# Changing a helical minibinder against an ABM domain-containing protein

The target, an ABM domain-containing protein: MYMVIRKYTRVRSVADAARRAKSGIGQILRQSPGFRSYYVLDGGDGVGVAVMIFEDRESASAANAKVLEFVQASLHDLDLGDPEIIAGEILVNIERDASSGMRCP

The starting binder, 79 residues long: SKNLSPREKVTNNIKGTRRFLKKNEMLDPEMDKKLEEFLEEVEKAGDDEKALEKISDRFWDYLEKHLKRLLEEQRAAAQ

Folding the sequences together gives this model.
């Protein structure tokens, strides 16, 4: 699995940015091959962070190109600067057990 | 950067979204008509920032529903 992290600083309204991300970017990602998960978090002090998880690097690259196209076309009022980007293969993925507390054979 | 008015920002977002949807084969006649209706509402609102904010909120809500519907249609067609 592959993760892309985009950190924005000095965001005027992280709440507004997150709402737009949910309505546009998030829905576009849901249609993208290899998409797994999308998170937008409020880091405080005008910091917004978007986290995207994909099956592989190729899926991440294709989805990123479409997301950038949408941002350039549709988000003229957010005035987001260039993000700091951290991307790479996920080497460790541990999730809570779906059947926590269930008897096993 | 130059100062786009609130009306220009909302107009540009709607027009840009129309182009994006068309390029990506996500624009149908119903959506295209709705986008034109939003553009007409924006024109009528002029410089009324409260009215523009409400139009923009409704546009983004409508866009989300449209994209969700397209995804549901794709999943149904894949069965």
């Amino acid at each position: 699995m592959y993760m892309v992290i985009r950190k924005y600083t000095r965001v005027r309204s992280v709440a507004d940015a997150a709402r737009r991300a949910k309505s546009g970017i998030g829905q576009i990602l849901r249609q993208s091959p290899g998409f797994r998960s999308y998170y937008v978090l409020d880091g405080g002090d005008g910091v917004g962070v978007a986290v995207m998880i994909f099956e592989d690097r190729e899926s991440a690259s294709a989805a990123n190109a479409k997301v950038l196209e949408f941002v350039q076309a549709s988000l003229h009022d957010l005035d987001l600067g260039d993000p700091e980007i951290i991307a790479g293969e996920i080497l460790v993925n541990i999730e809570r057990d779906a059947s926590s507390g269930m008897r096993c054979p | 950067s130059k100062n786009l008015s609130p009306r220009e920002k909302v107009t540009n977002n709607i027009k840009g979204t129309r182009r994006f949807l068309k390029k990506n084969e996500m624009l149908d006649p119903e959506m295209d008509k709705k986008l034109e209706e939003f553009l007409e509402e924006v024109e009528k609102a002029g410089d009324d920032e409260k009215a523009l904010e409400k139009i923009s909120d409704r546009f983004w809500d409508y866009l989300e529903k449209h994209l969700k519907r397209l995804l549901e249609e794709q999943r149904a067609a894949a069965q």

The site is mostly helical. Target I28, F70 and L75 provide a hydrophobic surface, bordered by basic R19, R20, K22 and K66 and acidic E69 and D77. The binder meets it with helices 1 and 3.

All structures and outcomes here are computational predictions, and none comes from an assay. Each trial is compared with the parent sequence, the best design so far. Changes are always in the binder.

## Trial 1: G16->M + D57->Q + L63->H

The predicted outcome of G16->M + D57->Q + L63->H is a large loss of binding. In the parent sequence, G16 lies near target A73 and S74, D57 forms a salt bridge with target R19, and L63 rests on target F70. The variant cannot be placed reliably, so crowding, lost charge and buried polarity are only possible causes.

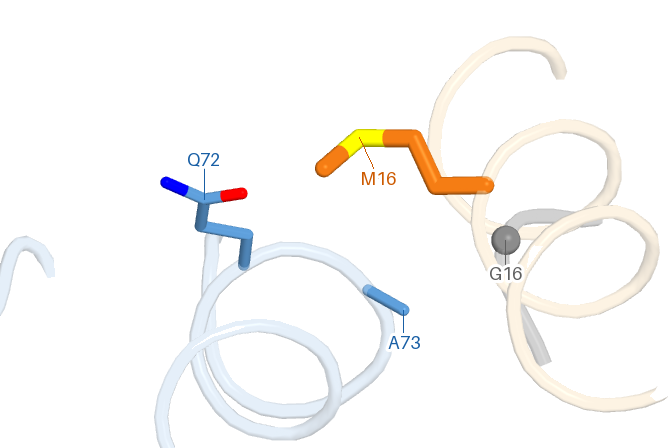
G16->M beside target Q72 and A73, with the old residue gray, the new one orange and the target's residues blue. Only one of the repeated predictions is pictured each time, with dashes for its possible hydrogen bonds; some don't hold up in repeat predictions, and the text doesn't count them.

## Trial 2: W60->Y

The expectation is that W60->Y weakens binding. From helix 3, tryptophan covers target R20, S23, F70 and L75. Tyrosine keeps only R20 of these and adds a hydrogen bond to the target S74 backbone, apparently too little to replace the indole's broad surface.

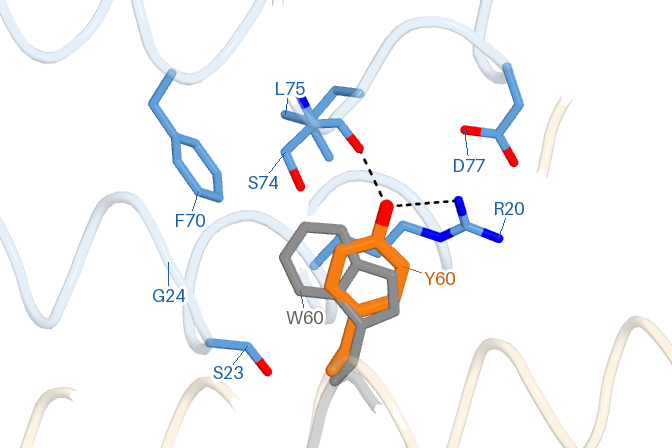
W60->Y among target R20, S23, F70, S74 and L75.

## Trial 3: G16->I + T17->Y + W60->H

G16->I + T17->Y + W60->H is predicted to leave the binder holding the target far less tightly. No dependable complex emerges. The changes add bulk at 16, replace a threonine that hydrogen-bonds to target S74, and shrink the ring at 60, any of which could contribute.

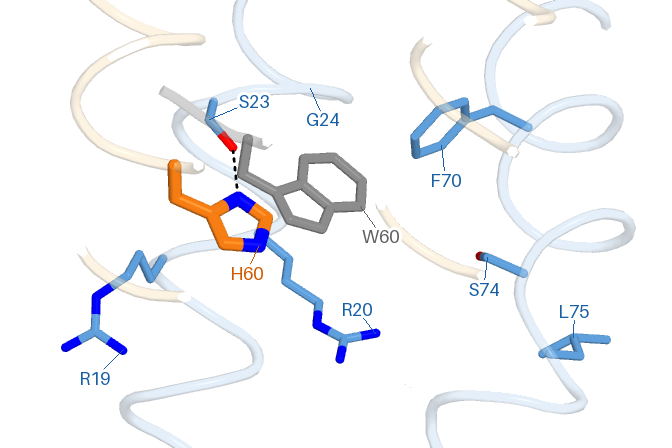
W60->H near target R20, S23, F70 and L75.

## Trial 4: N12->Q + E64->T + K68->E

For N12->Q + E64->T + K68->E, the computed call on binding is unfavorable. Binder Q12 still meets target H76, but T64 lacks glutamate's salt bridge to target K22 and hydrogen bond to S23, and binder E68 only grazes target Q27. These losses plausibly outweigh a new salt bridge between binder K9 and target D79.

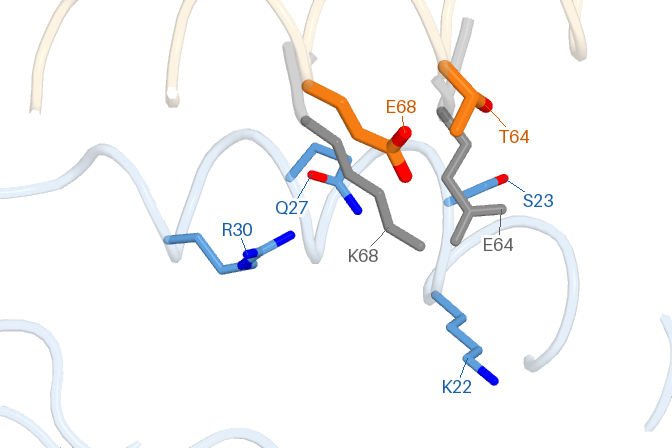
E64->T + K68->E beside target K22, S23, Q27 and R30.

## Trial 5: N13->Q

Introducing N13->Q is predicted to raise binding. The longer amide on helix 1 keeps its hydrogen bond to target D77 and now lies against that residue, giving up target S74 and H76. Like charges separate in one place and approach in another, so the contacts offer no clear explanation. N13->Q enters the parent sequence.

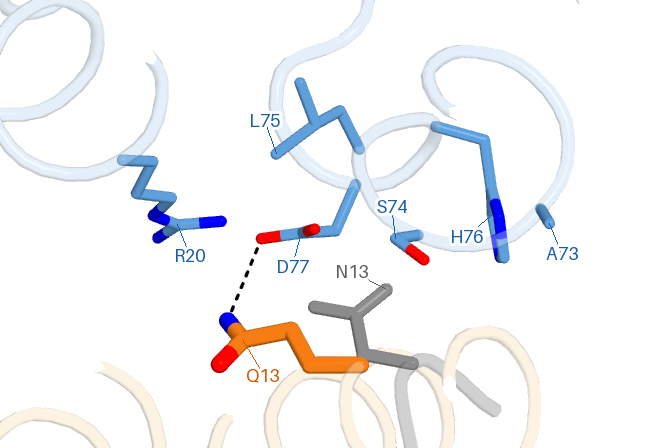
N13->Q near target S74, H76 and D77.

## Trial 6: K23->R + L63->I + R75->E

Here K23->R + L63->I + R75->E is examined, and modelled binding is greatly diminished. Binder R23 keeps the salt bridge to target E69 but loses the packing, I63 no longer reaches target F70, and E75 finds no lasting partner. Reduced packing is a plausible cause, though no change is isolated.

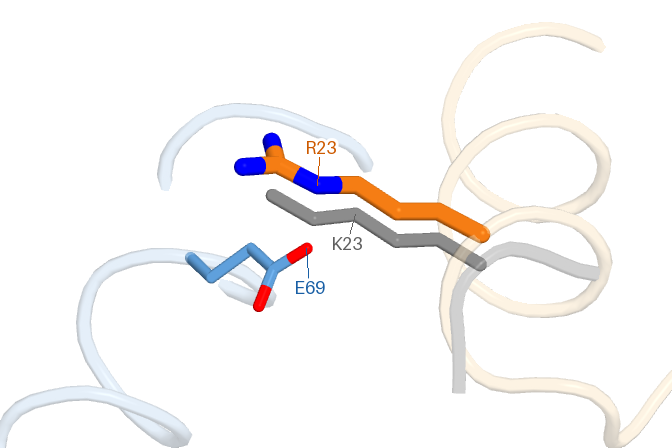
K23->R beside target E69.

## Trial 7: S56->I + L63->F + L71->K

The predicted outcome of S56->I + L63->F + L71->K is a gain in binding. Binder F63 contacts target G24 as well as F70, I56 brushes target R20, and K71 keeps target Q31 while leaving R30. Binder D57 gains a salt bridge to target R20, and binder N12 replaces Q13 in hydrogen-bonding to target D77.

A large nonpolar ring may fill position 63 better than leucine, isoleucine or histidine, but the credit belongs to the set. All three changes carry forward.

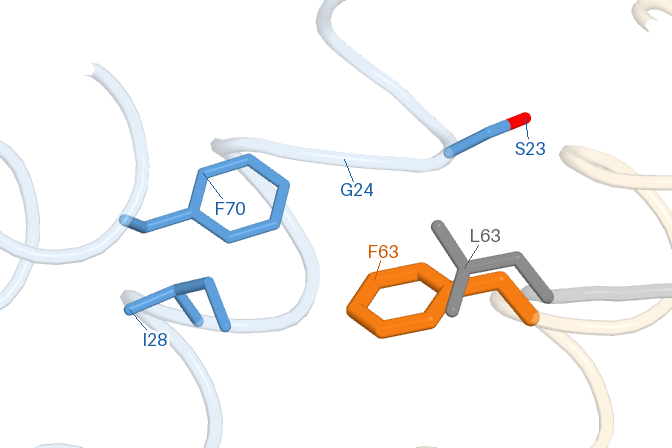
L63->F among target S23, G24, I28 and F70.

## Trial 8: W60->G

W60->G is expected to weaken binding. Without a side chain, position 60 loses target R20, G24, F70 and L75. The binder shifts, breaking its hydrogen bonds from T17 to target S74 and its salt bridge from K23 to target E69. This suggests that tryptophan helps seat both helices.

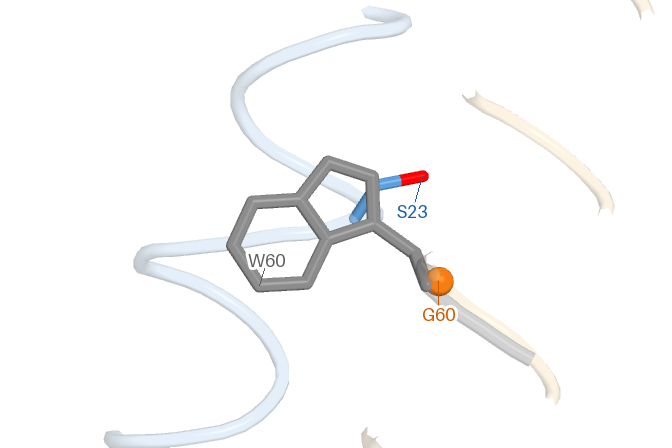
W60->G near target S23, with the old binder superimposed on the new pose.

## Trial 9: N24->E

In the prediction, N24->E leaves the binder attached far less tightly. The helix 1 asparagine hydrogen-bonds to target K66 and E69. Glutamate lacks its donor group and would bring negative charge near E69. That remains an inference, because the variant's placement is uncertain.

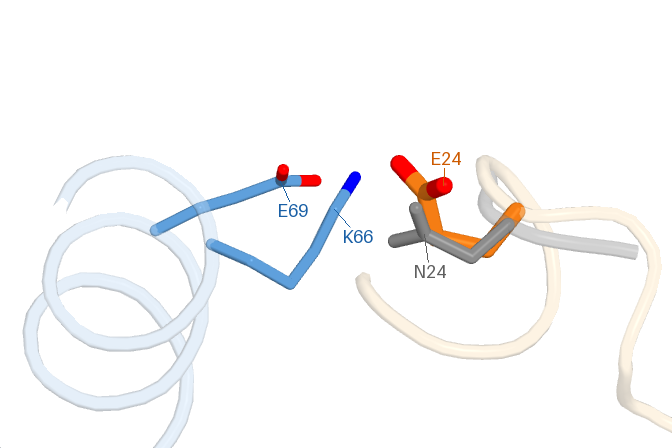
N24->E overlaid on the parent's pose, near target K66 and E69.

## Trial 10: N12->I

The computed verdict on N12->I is strongly unfavorable for binding. Isoleucine cannot keep the hydrogen bond to target D77 and only skims target A73, S74 and H76. Helix 1 gains other contacts, but binder D57 and W60 both lose target R20, so the damage seems to spread across the interface.

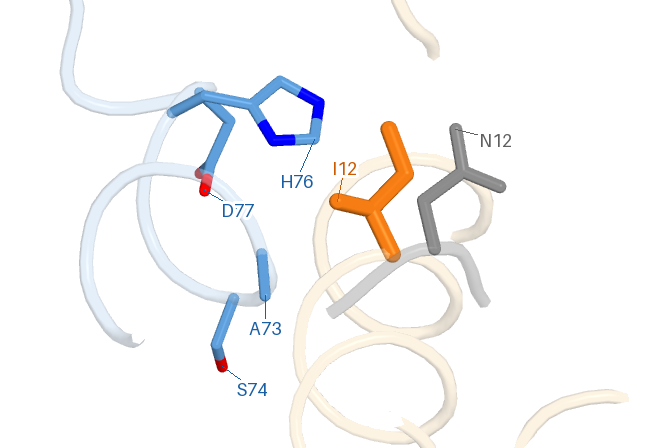
N12->I beside target A73, S74, H76 and D77.

## Trial 11: N12->Y + I56->W + W60->Y

Introducing N12->Y + I56->W + W60->Y is predicted to lower binding sharply. There is no trustworthy complex to inspect. Replacing binder N12 or W60 is costly in earlier trials and may be again, while the effect of a bulky W56 near target R20 cannot be separated.

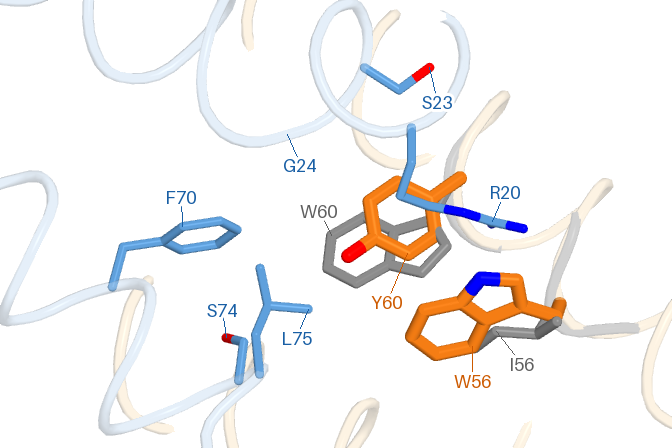
I56->W + W60->Y overlaid on the parent's pose, near target R20, F70 and L75.

## Trial 12: D57->S + D61->N + E64->W

With D57->S + D61->N + E64->W, predicted binding is greatly diminished. In the parent sequence, D57 pairs with target R19 and R20, E64 pairs with target K22, and D61 lightly touches target S23. Removing these acids probably spoils the charge match, although the variant yields no reliable arrangement to check.

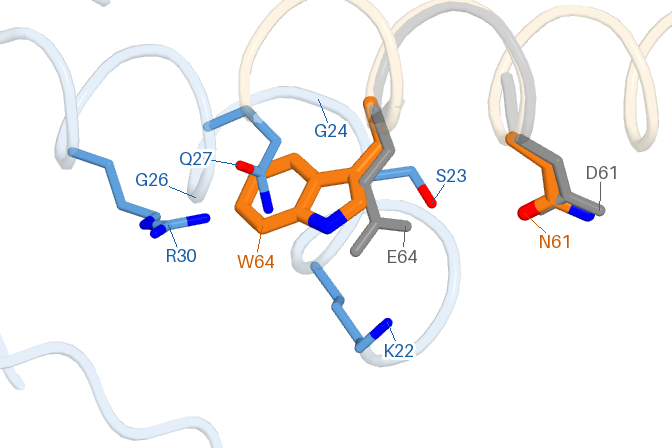
D61->N + E64->W overlaid on the parent's pose, near target K22, S23 and Q27.

## Trial 13: Q74->R

The modelled outcome of Q74->R is a large loss of binding. This glutamine, late in helix 3, hardly reaches target Q31, and the variant cannot be positioned with confidence. So slight a contact does not explain the result.

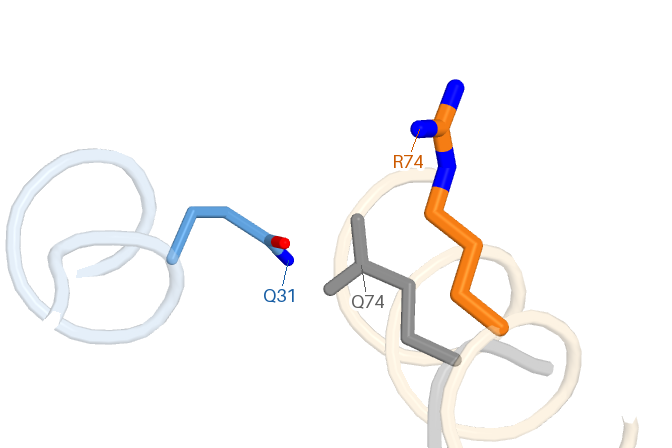
Q74->R overlaid on the parent's pose, beside target Q31.

## Trial 14: K9->G

The prediction is that K9->G greatly weakens binding. Neither residue holds a consistent target contact, yet binder D57 loses its salt bridge to target R19 and E64 its packing against target S23. Glycine may destabilize helix 1 and disturb the interface indirectly.

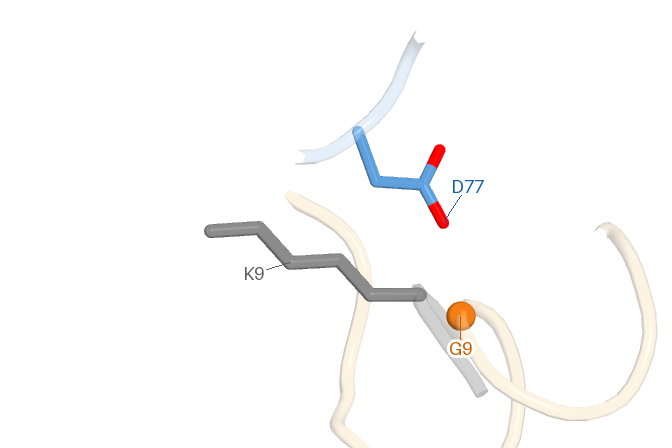
K9->G near target D77.

## Trial 15: L67->Y

L67->Y is expected to leave the binder gripping the target more tightly. Leucine contacts target Q27, with a backbone hydrogen bond to Q31, whereas tyrosine lies across target Q27, I28 and Q31. Binder K68 and R75 also gain contacts with Q31. The larger ring seems suited to this partly polar surface, and the change is kept.

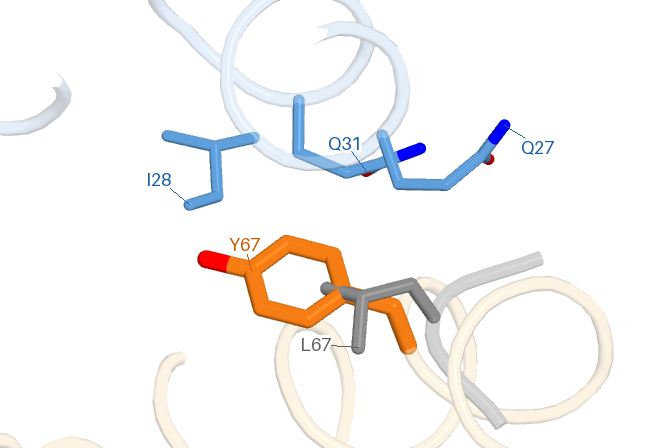
L67->Y beside target Q27, I28 and Q31.

## Trial 16: K23->Y

For K23->Y, the computed call on binding is strongly unfavorable. Tyrosine still touches target E69 but cannot form lysine's salt bridge. Binder T17 also loses its backbone hydrogen bond to target S74, and E64 its salt bridge to target K22. Charge probably matters here, though the set containing K23->R fares badly despite keeping it.

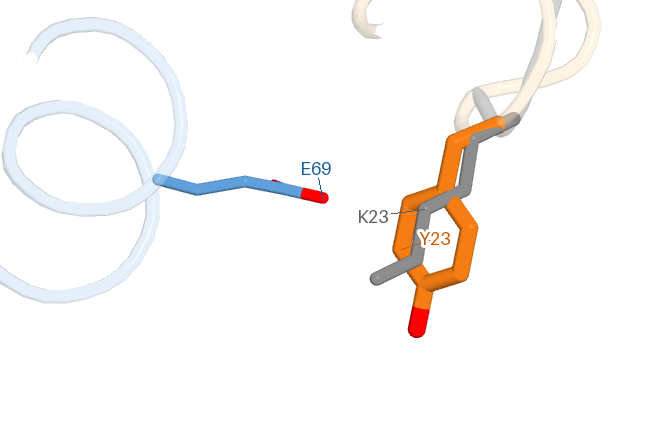
K23->Y beside target E69.

## The final design

The best design carries N13->Q + S56->I + L63->F + L67->Y + L71->K. Its interface is modelled with confidence, and its predicted binding is far better than the starting binder's.

Its sequence: SKNLSPREKVTNQIKGTRRFLKKNEMLDPEMDKKLEEFLEEVEKAGDDEKALEKIIDRFWDYFEKHYKRLKEEQRAAAQ

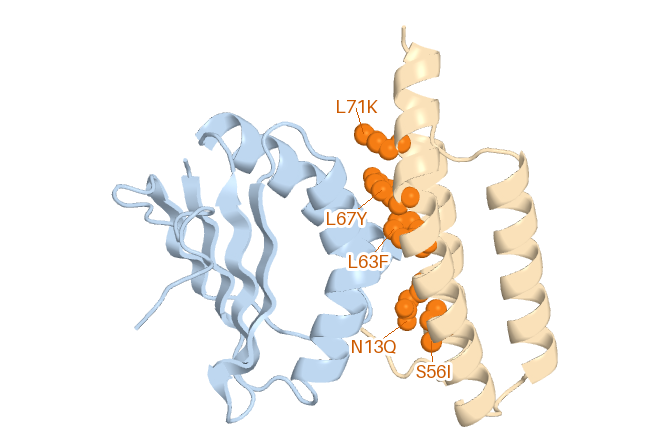
The final complex, with the target pale blue, the binder pale orange and the side chains that differ from the start as orange spheres.

## What this target wants from a binder

The predictions favor large aromatic side chains along helix 3: W60 against target R20, F70 and L75, Y67 across target Q27, I28 and Q31, and probably F63 against target G24 and F70. Binder F20, never varied, meets target I28 and F70 from helix 1.

Around this core, they favor matched polar partners. These are acids at binder 57 and 64 for target R19, R20 and K22, lysine at 23 for target E69, and asparagines at 24 for target K66 and E69 and at 12 for target D77. Support for the acids comes only from combined changes. Glutamine is preferred to asparagine at binder 13, and binder T17 supplies hydrogen bonds to target S74.

The predictions argue against shrinking binder W60, placing an acid at 24, or replacing these polar partners with hydrophobic residues. They also disfavor glycine at 9 and arginine at 74, so a position with little target contact is not necessarily free to change.